Client: The target is the GAF domain-containing protein from Halobacillus salinus: MMIHINELFKELQMASNADFLAIALMDHDIGKIKWMYAHNALNEKYKAMEISYGRGVAGRVMQVGTAWLCSSKKEWTQKPSEYPILMSEKIESFVAIPLETYRFPIGVLLIGYRKEVILPERKVFEPYVKQLDQWIREEVKG
The starting binder is: MSEFYRSLFAYARRALREFKDGEMTPAEFRFVLKKLQIIWKAYRRDNGIDSPSLLEMEELFEEMEAELAKRQ

Predicted complex (target, then binder):
Amino acid sequence: MMIHINELFKELQMASNADFLAIALMDHDIGKIKWMYAHNALNEKYKAMEISYGRGVAGRVMQVGTAWLCSSKKEWTQKPSEYPILMSEKIESFVAIPLETYRFPIGVLLIGYRKEVILPERKVFEPYVKQLDQWIREEVKG
Amino acid sequence: MSEFYRSLFAYARRALREFKDGEMTPAEFRFVLKKLQIIWKAYRRDNGIDSPSLLEMEELFEEMEAELAKRQ
């Protein structure tokens, strides 16, 4: 299934014009959220991030259970240090979407832009979220 | 932090209601319950939780476990 995630990233990047894509998953053993997959990363800092539920981009999205569309840094409600992925990847606008298994969020898809953009409409990324929900179900189950 | 507690509690109650209504299989409900318990444990570890909230959530988890046992 590794080949499928890379292909999905390429397709989604083309559809959304994203500068950066990443998937965070709940680490079952430590109860933290980790960025497990990334596309077009500027560096490897995301690999070492451990995010608490309710904190950061991924933790907030998993807690609330709905997508977070952020068009500008001006919309940030916390200090930049609370958003390590946005800082390390120089993200200025983004869409962060919960990935769900049995209607429960267990991961997050981040679609990031390194400048302020008009964010993609839901119909652009929704098919990919559905594919990722199915893929994550297989990964978690296995 | 009451916002986090409310969100987690609401998720658990919704899952229990859906399971009781037949909208979720025992396998699906068990998966959801396990994930909620992991999140709760991690949250307790990283944050303070007052005694009433702790008991309320644990009682809900016990109710969910009992309902799962009846339907298996």

Consultant: Every structure and effect on binding here is a computational prediction, not a measurement.

Client: Real talk, is Y11V/K35L/R45W in the binder bad news for binding?

Consultant: The starting design has no reliable placement, so these residues have no known partners. Yes, predicted binding suffers. The variant's placement is also uncertain, leaving no contacts to explain why.

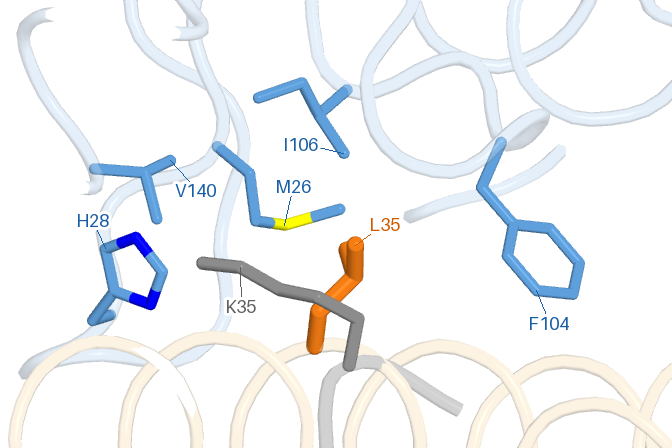
K35L near target M26, H28 and F104, with old side chains gray, new ones orange and target residues blue. The close-ups each come from a single predicted structure, whose polar contacts are dashed; the description keeps to bonds found in a majority of the models.

Client: Does A42R, in helix 2, make a stronger or weaker binder than the start?

Consultant: A42 likewise has no established partner. The prediction is weaker, again without a dependable pose to interpret.

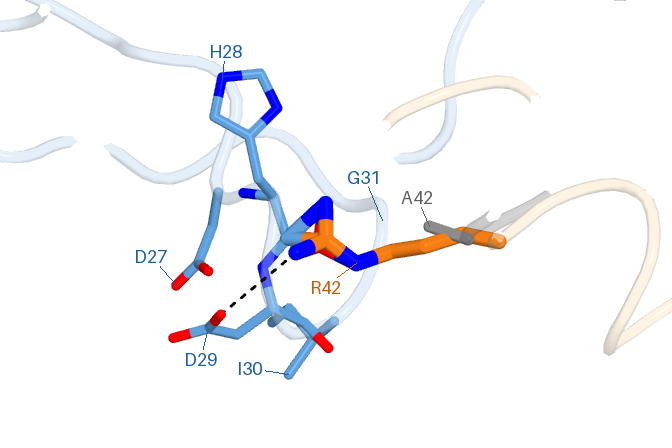
A42R near target D27, H28 and D29, with the old binder overlaid on the new pose.

Client: Is K35H, in the same helix, an upgrade?

Consultant: K35's contacts are unknown too. Yes, it's a predicted upgrade and becomes the working design. The binder now settles, with H35 against target M26 and I106, hydrogen-bonded to target H28 and the P105 backbone. A compact ring that both packs and hydrogen-bonds probably suits this partly greasy site.

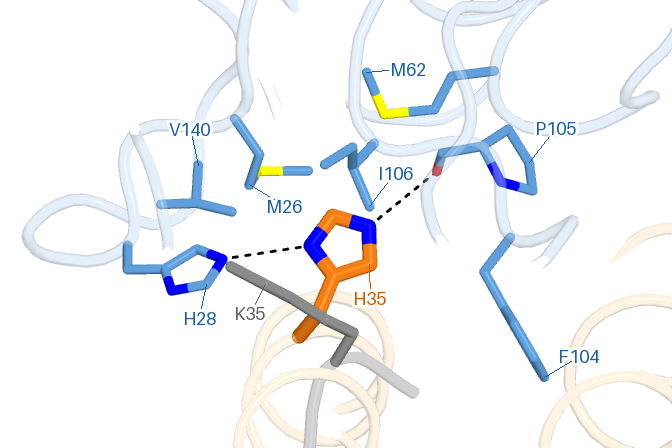
K35H among target M26, H28, P105 and I106.

Client: If we make F4H/V32M, do we lose affinity?

Consultant: F4, in helix 1, touches target Y53 and Q63; V32, in helix 2, touches target F104. No, we gain predicted affinity, and both carry forward. H4 hydrogen-bonds to target Y53, and the longer M32 reaches target I106 as well as F104, although H35 loses its bond to target H28. Either replacement could be responsible.

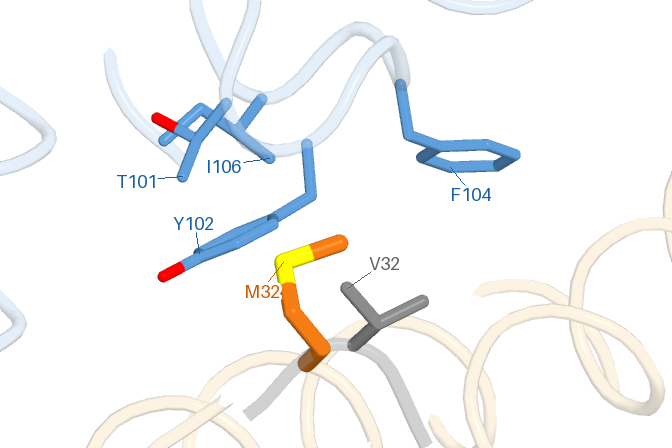
V32M beside target F104 and I106.

Client: Does L36P leave affinity intact?

Consultant: L36 rests on target F104. No, predicted affinity drops. P36 still meets that ring, but the binder shifts and loses contacts with target Y102. Proline probably distorts helix 2.

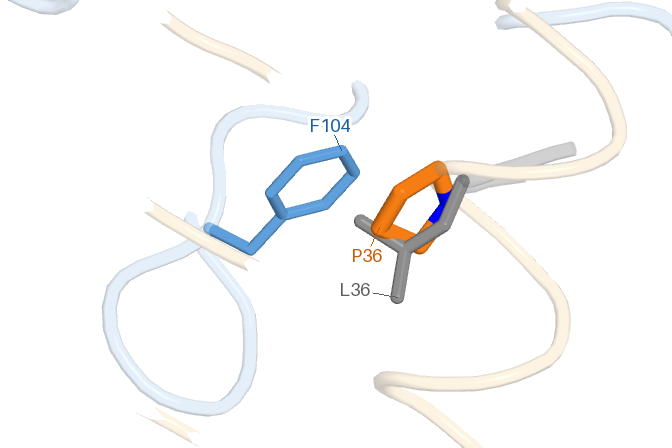
L36P beside target F104.

Client: Would M24D bind better or worse than the working design?

Consultant: M24, in the loop before helix 2, lies against target Y102. Far worse, the prediction says. D24 forms a salt bridge with target R103, but the pose moves and binder Y11 and E28 lose their hydrogen bonds to Y102. A charge seems a poor substitute for nonpolar cover on that ring.

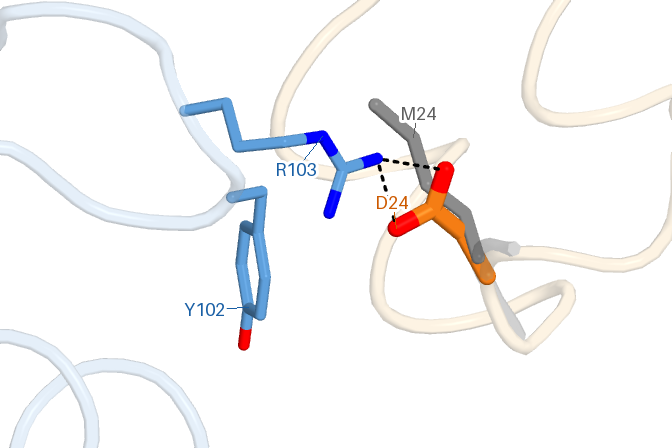
M24D near target Y102 and R103, with the old binder overlaid on the new pose.

Client: Real talk, is E18L/E28R bad news?

Consultant: E18 pairs with target R103; E28 hydrogen-bonds to target Y102 and touches V140 and K141. No, it's neutral news for predicted binding, and neither is kept. Both new side chains lean on target Y102, and H35 regains its bond to target H28. That may offset the lost polar contacts and R28's like charge near target R137.

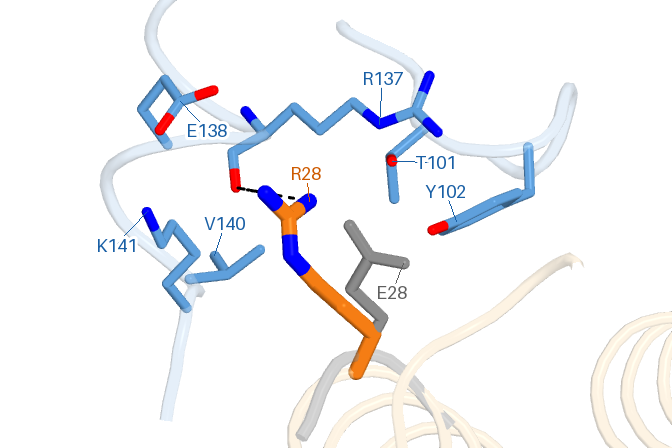
E28R near target Y102, R137 and K141.

Client: Is the E56A variant stronger or weaker?

Consultant: E56, in helix 3, has no lasting contact with the target. Binding is predicted to be stronger, so we keep it. A56 has no partner either, and binder D46 loses a salt bridge to target R55, so the contacts don't explain the gain.

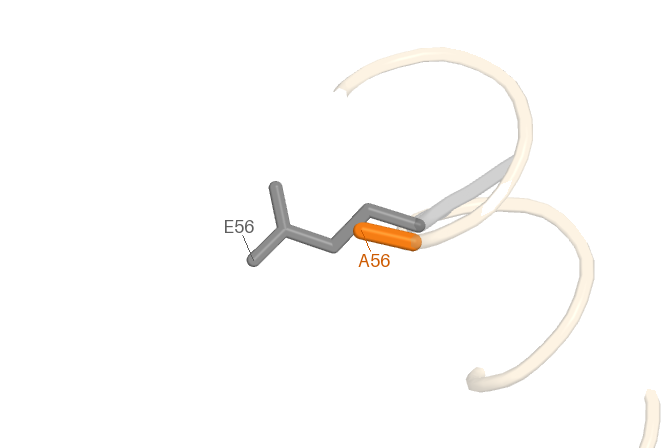
E56A, with no target residue close enough to draw.

Client: Is F9Y an upgrade?

Consultant: F9, in helix 1, doesn't engage the target. No, it's a predicted sideways move, so F9 stays. The added hydroxyl finds no target partner.

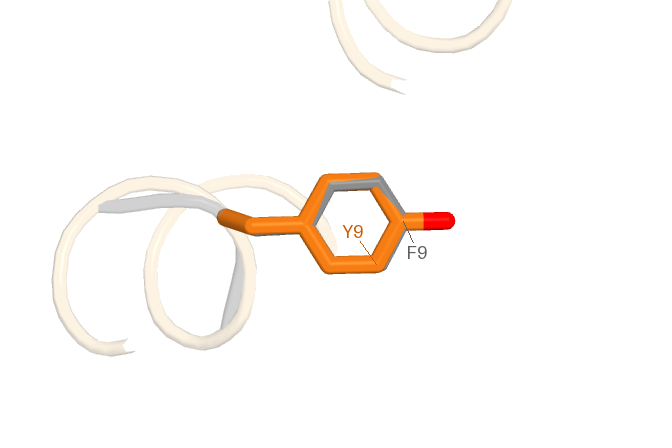
F9Y, with no target residue within drawing range.

Client: Do we lose affinity with Y11A/L36F/I39V?

Consultant: All three touch target F104; Y11 also hydrogen-bonds to the target's Y102 backbone, and I39 meets its Y53. No, predicted affinity rises, and this becomes the working design. All still touch F104. Binder R14 now bonds to the Y102 backbone and R45 to the Y53 backbone, while H4 leaves Y53. Redistributing bulk may improve the fit around F104, but no single replacement can be credited.

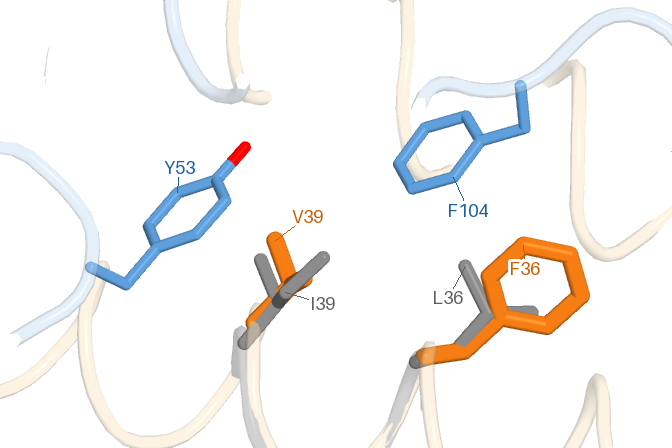
L36F and I39V beside target Y53 and F104.

Client: Is affinity intact after S7A?

Consultant: S7 only grazes target F104. Yes, predicted affinity is intact, though the working design stays unchanged. A7 brushes the same ring, suggesting the hydroxyl matters little.

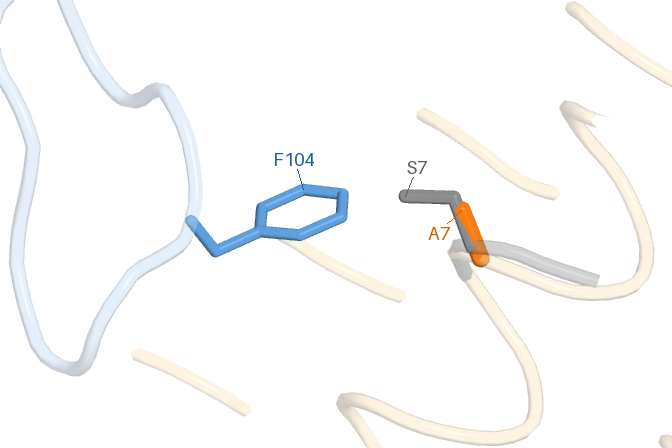
S7A near target F104.

Client: Would L16F bind better or worse?

Consultant: L16, in helix 1, holds no contact with the target. Neither; it's predicted to be about the same and isn't adopted. F16 stays off the interface, though binder F31 regains a contact with target I106.

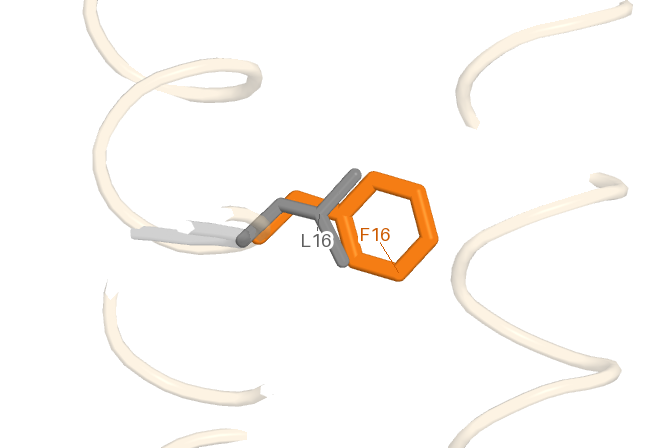
L16F, with no target residue near enough to show.

Client: Real talk, does R14K/D46N hurt binding?

Consultant: R14 lies along target R103 and hydrogen-bonds to the backbone there and at Y102; D46 pairs with target R55. Yes, predicted binding suffers. Neither new residue holds a contact, and binder E18 and R45 lose their bonds too. Lysine lacks arginine's spread of hydrogen-bond donors and asparagine lacks the charge, so either could contribute.

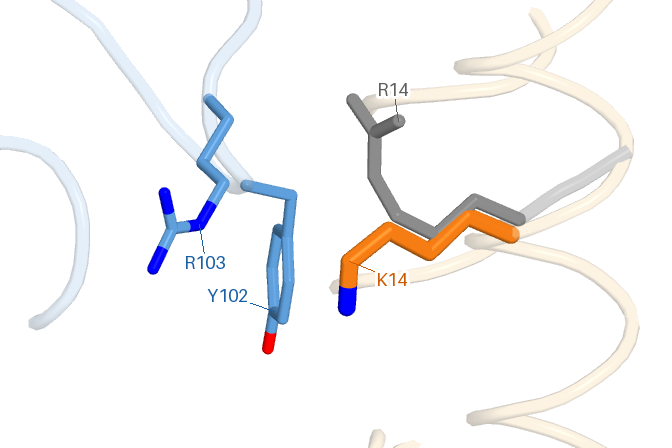
R14K near target Y102 and R103.

Client: Is S7A/A15I/M24L/L55A stronger or weaker than the working design?

Consultant: S7 skims target F104, M24 covers target Y102, and A15 and L55 have no steady partners. Stronger, by prediction, and all four carry forward. L24 keeps covering Y102, I15 just reaches it, A7 still skims F104, and A55 stays clear. Extra nonpolar surface around Y102 may help, but only S7A has appeared alone, and it is neutral.

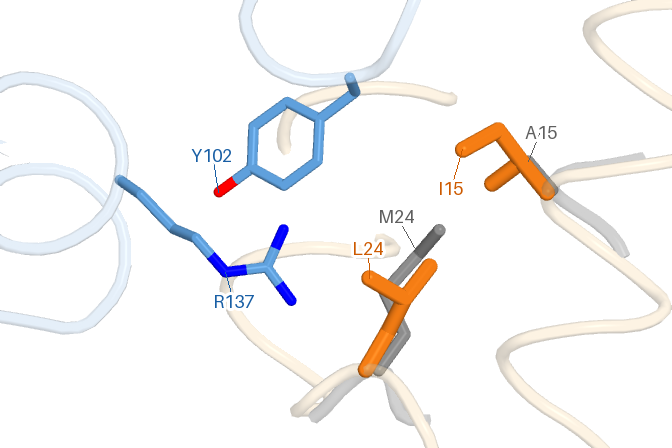
A15I and M24L near target Y102 and R137.

Client: Is F31H/H35I/I38V/A69K an upgrade?

Consultant: F31 touches target H28, Y102, I106 and V140. H35 meets target M26, F104 and I106 and bonds to the P105 backbone. I38 touches target M26, H28 and G31, while A69 is off the interface. No, it's a predicted downgrade. H31 bonds to H28 but loses Y102 and I106, and I35 cannot make the backbone bond. V38 keeps its partners and K69 has none, so positions 31 and 35 are the likelier causes.

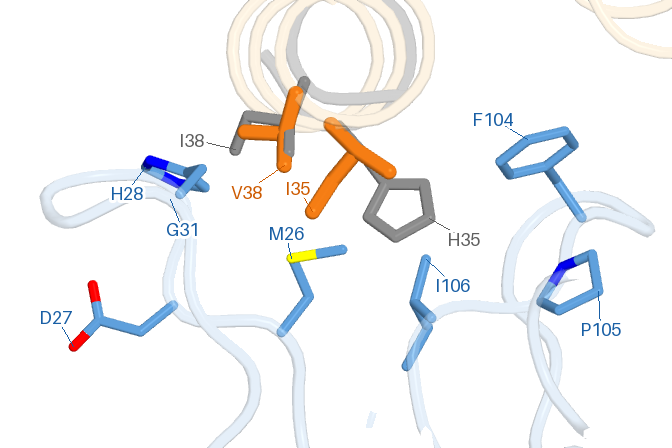
H35I and I38V near target M26, H28 and P105.

Client: If we make L8Q/E28Q/F31Y/M32F, does affinity fall?

Consultant: L8 rests on target F104, E28 now pairs with target R137, F31 sits between target H28, Y102, I106 and V140, and M32 spans target Y102, F104 and I106. Yes, predicted affinity falls sharply. Q8 leaves F104, Q28 loses the salt bridge, Y31 loses Y102, and F32 loses I106. Binder H35's backbone bond also goes. Disturbed packing around target F104 is a plausible cause.

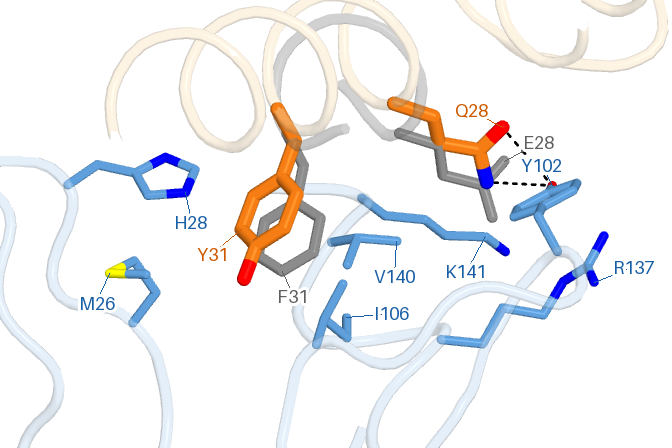
E28Q and F31Y near target Y102, R137 and V140.

Client: Does F31T/K34S preserve affinity?

Consultant: F31 has those same partners, and K34 leans on target H28. No, affinity is expected to drop. S34 still meets H28, but T31 retains only target V140, probably being too small to fill the site.

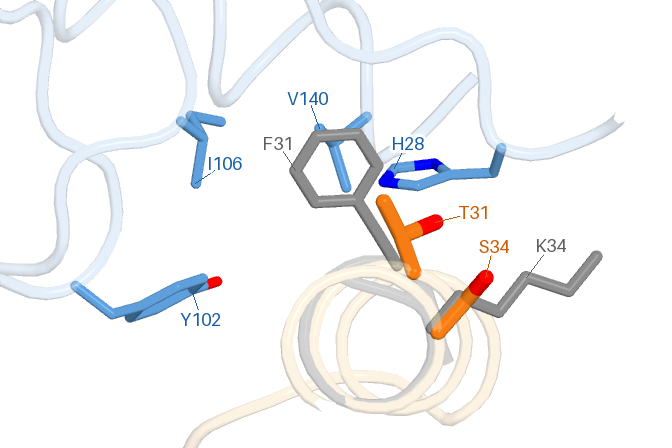
F31T and K34S near target H28 and V140.

Client: Would F31Y alone bind better or worse?

Consultant: It replaces the ring touching target H28, Y102, I106 and V140. Neither; predicted binding is about the same, so F31 stays. Y31 keeps all but Y102, suggesting either large ring serves. The sharp fall with L8Q/E28Q/F31Y/M32F therefore probably involves the other replacements.

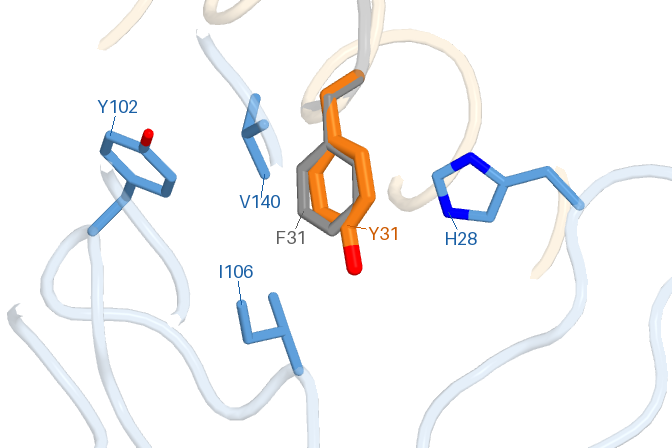
F31Y among target H28, Y102, I106 and V140.

Client: Which design is best overall?

Consultant: The one carrying F4H/S7A/Y11A/A15I/M24L/V32M/K35H/L36F/I39V/L55A/E56A, with a confidently modelled interface and far better predicted binding than the start: MSEHYRALFAAARRILREFKDGELTPAEFRFMLKHFQIVWKAYRRDNGIDSPSLAAMEELFEEMEAELAKRQ

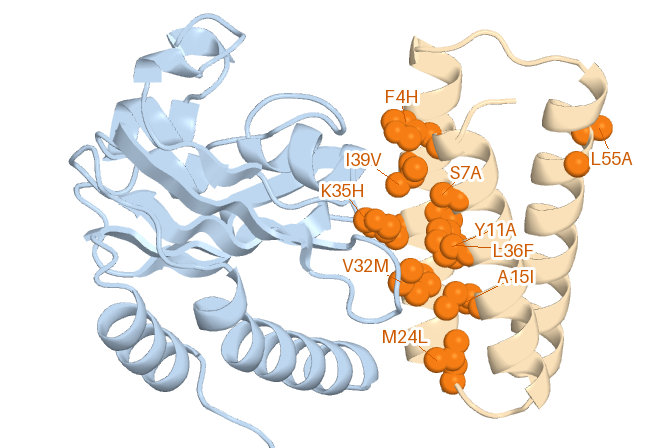
The final complex, with the target pale blue, the binder pale orange and changed side chains as orange spheres.

Client: What does this target want from a binder?

Consultant: The predictions favor nonpolar side chains around target F104, supplied by binder L8, A11, M32, F36 and V39, with I38 against target M26. They favor histidine at binder position 35, packing while bonding to the target's P105 backbone, the one replacement that alone settles the pose. Position 31 appears to want phenylalanine or tyrosine, and position 24 methionine or leucine over target Y102. At the edge, binder R14 bonds to the target's Y102 and R103 backbone and seems worth keeping, while the acids at 18 and 28 look more negotiable.

Avoid aspartate at 24 and proline at 36. On weaker evidence from combined replacements, also avoid a small or strongly polar residue at 31, an aliphatic one at 35, glutamine at 8, and R14K together with D46N.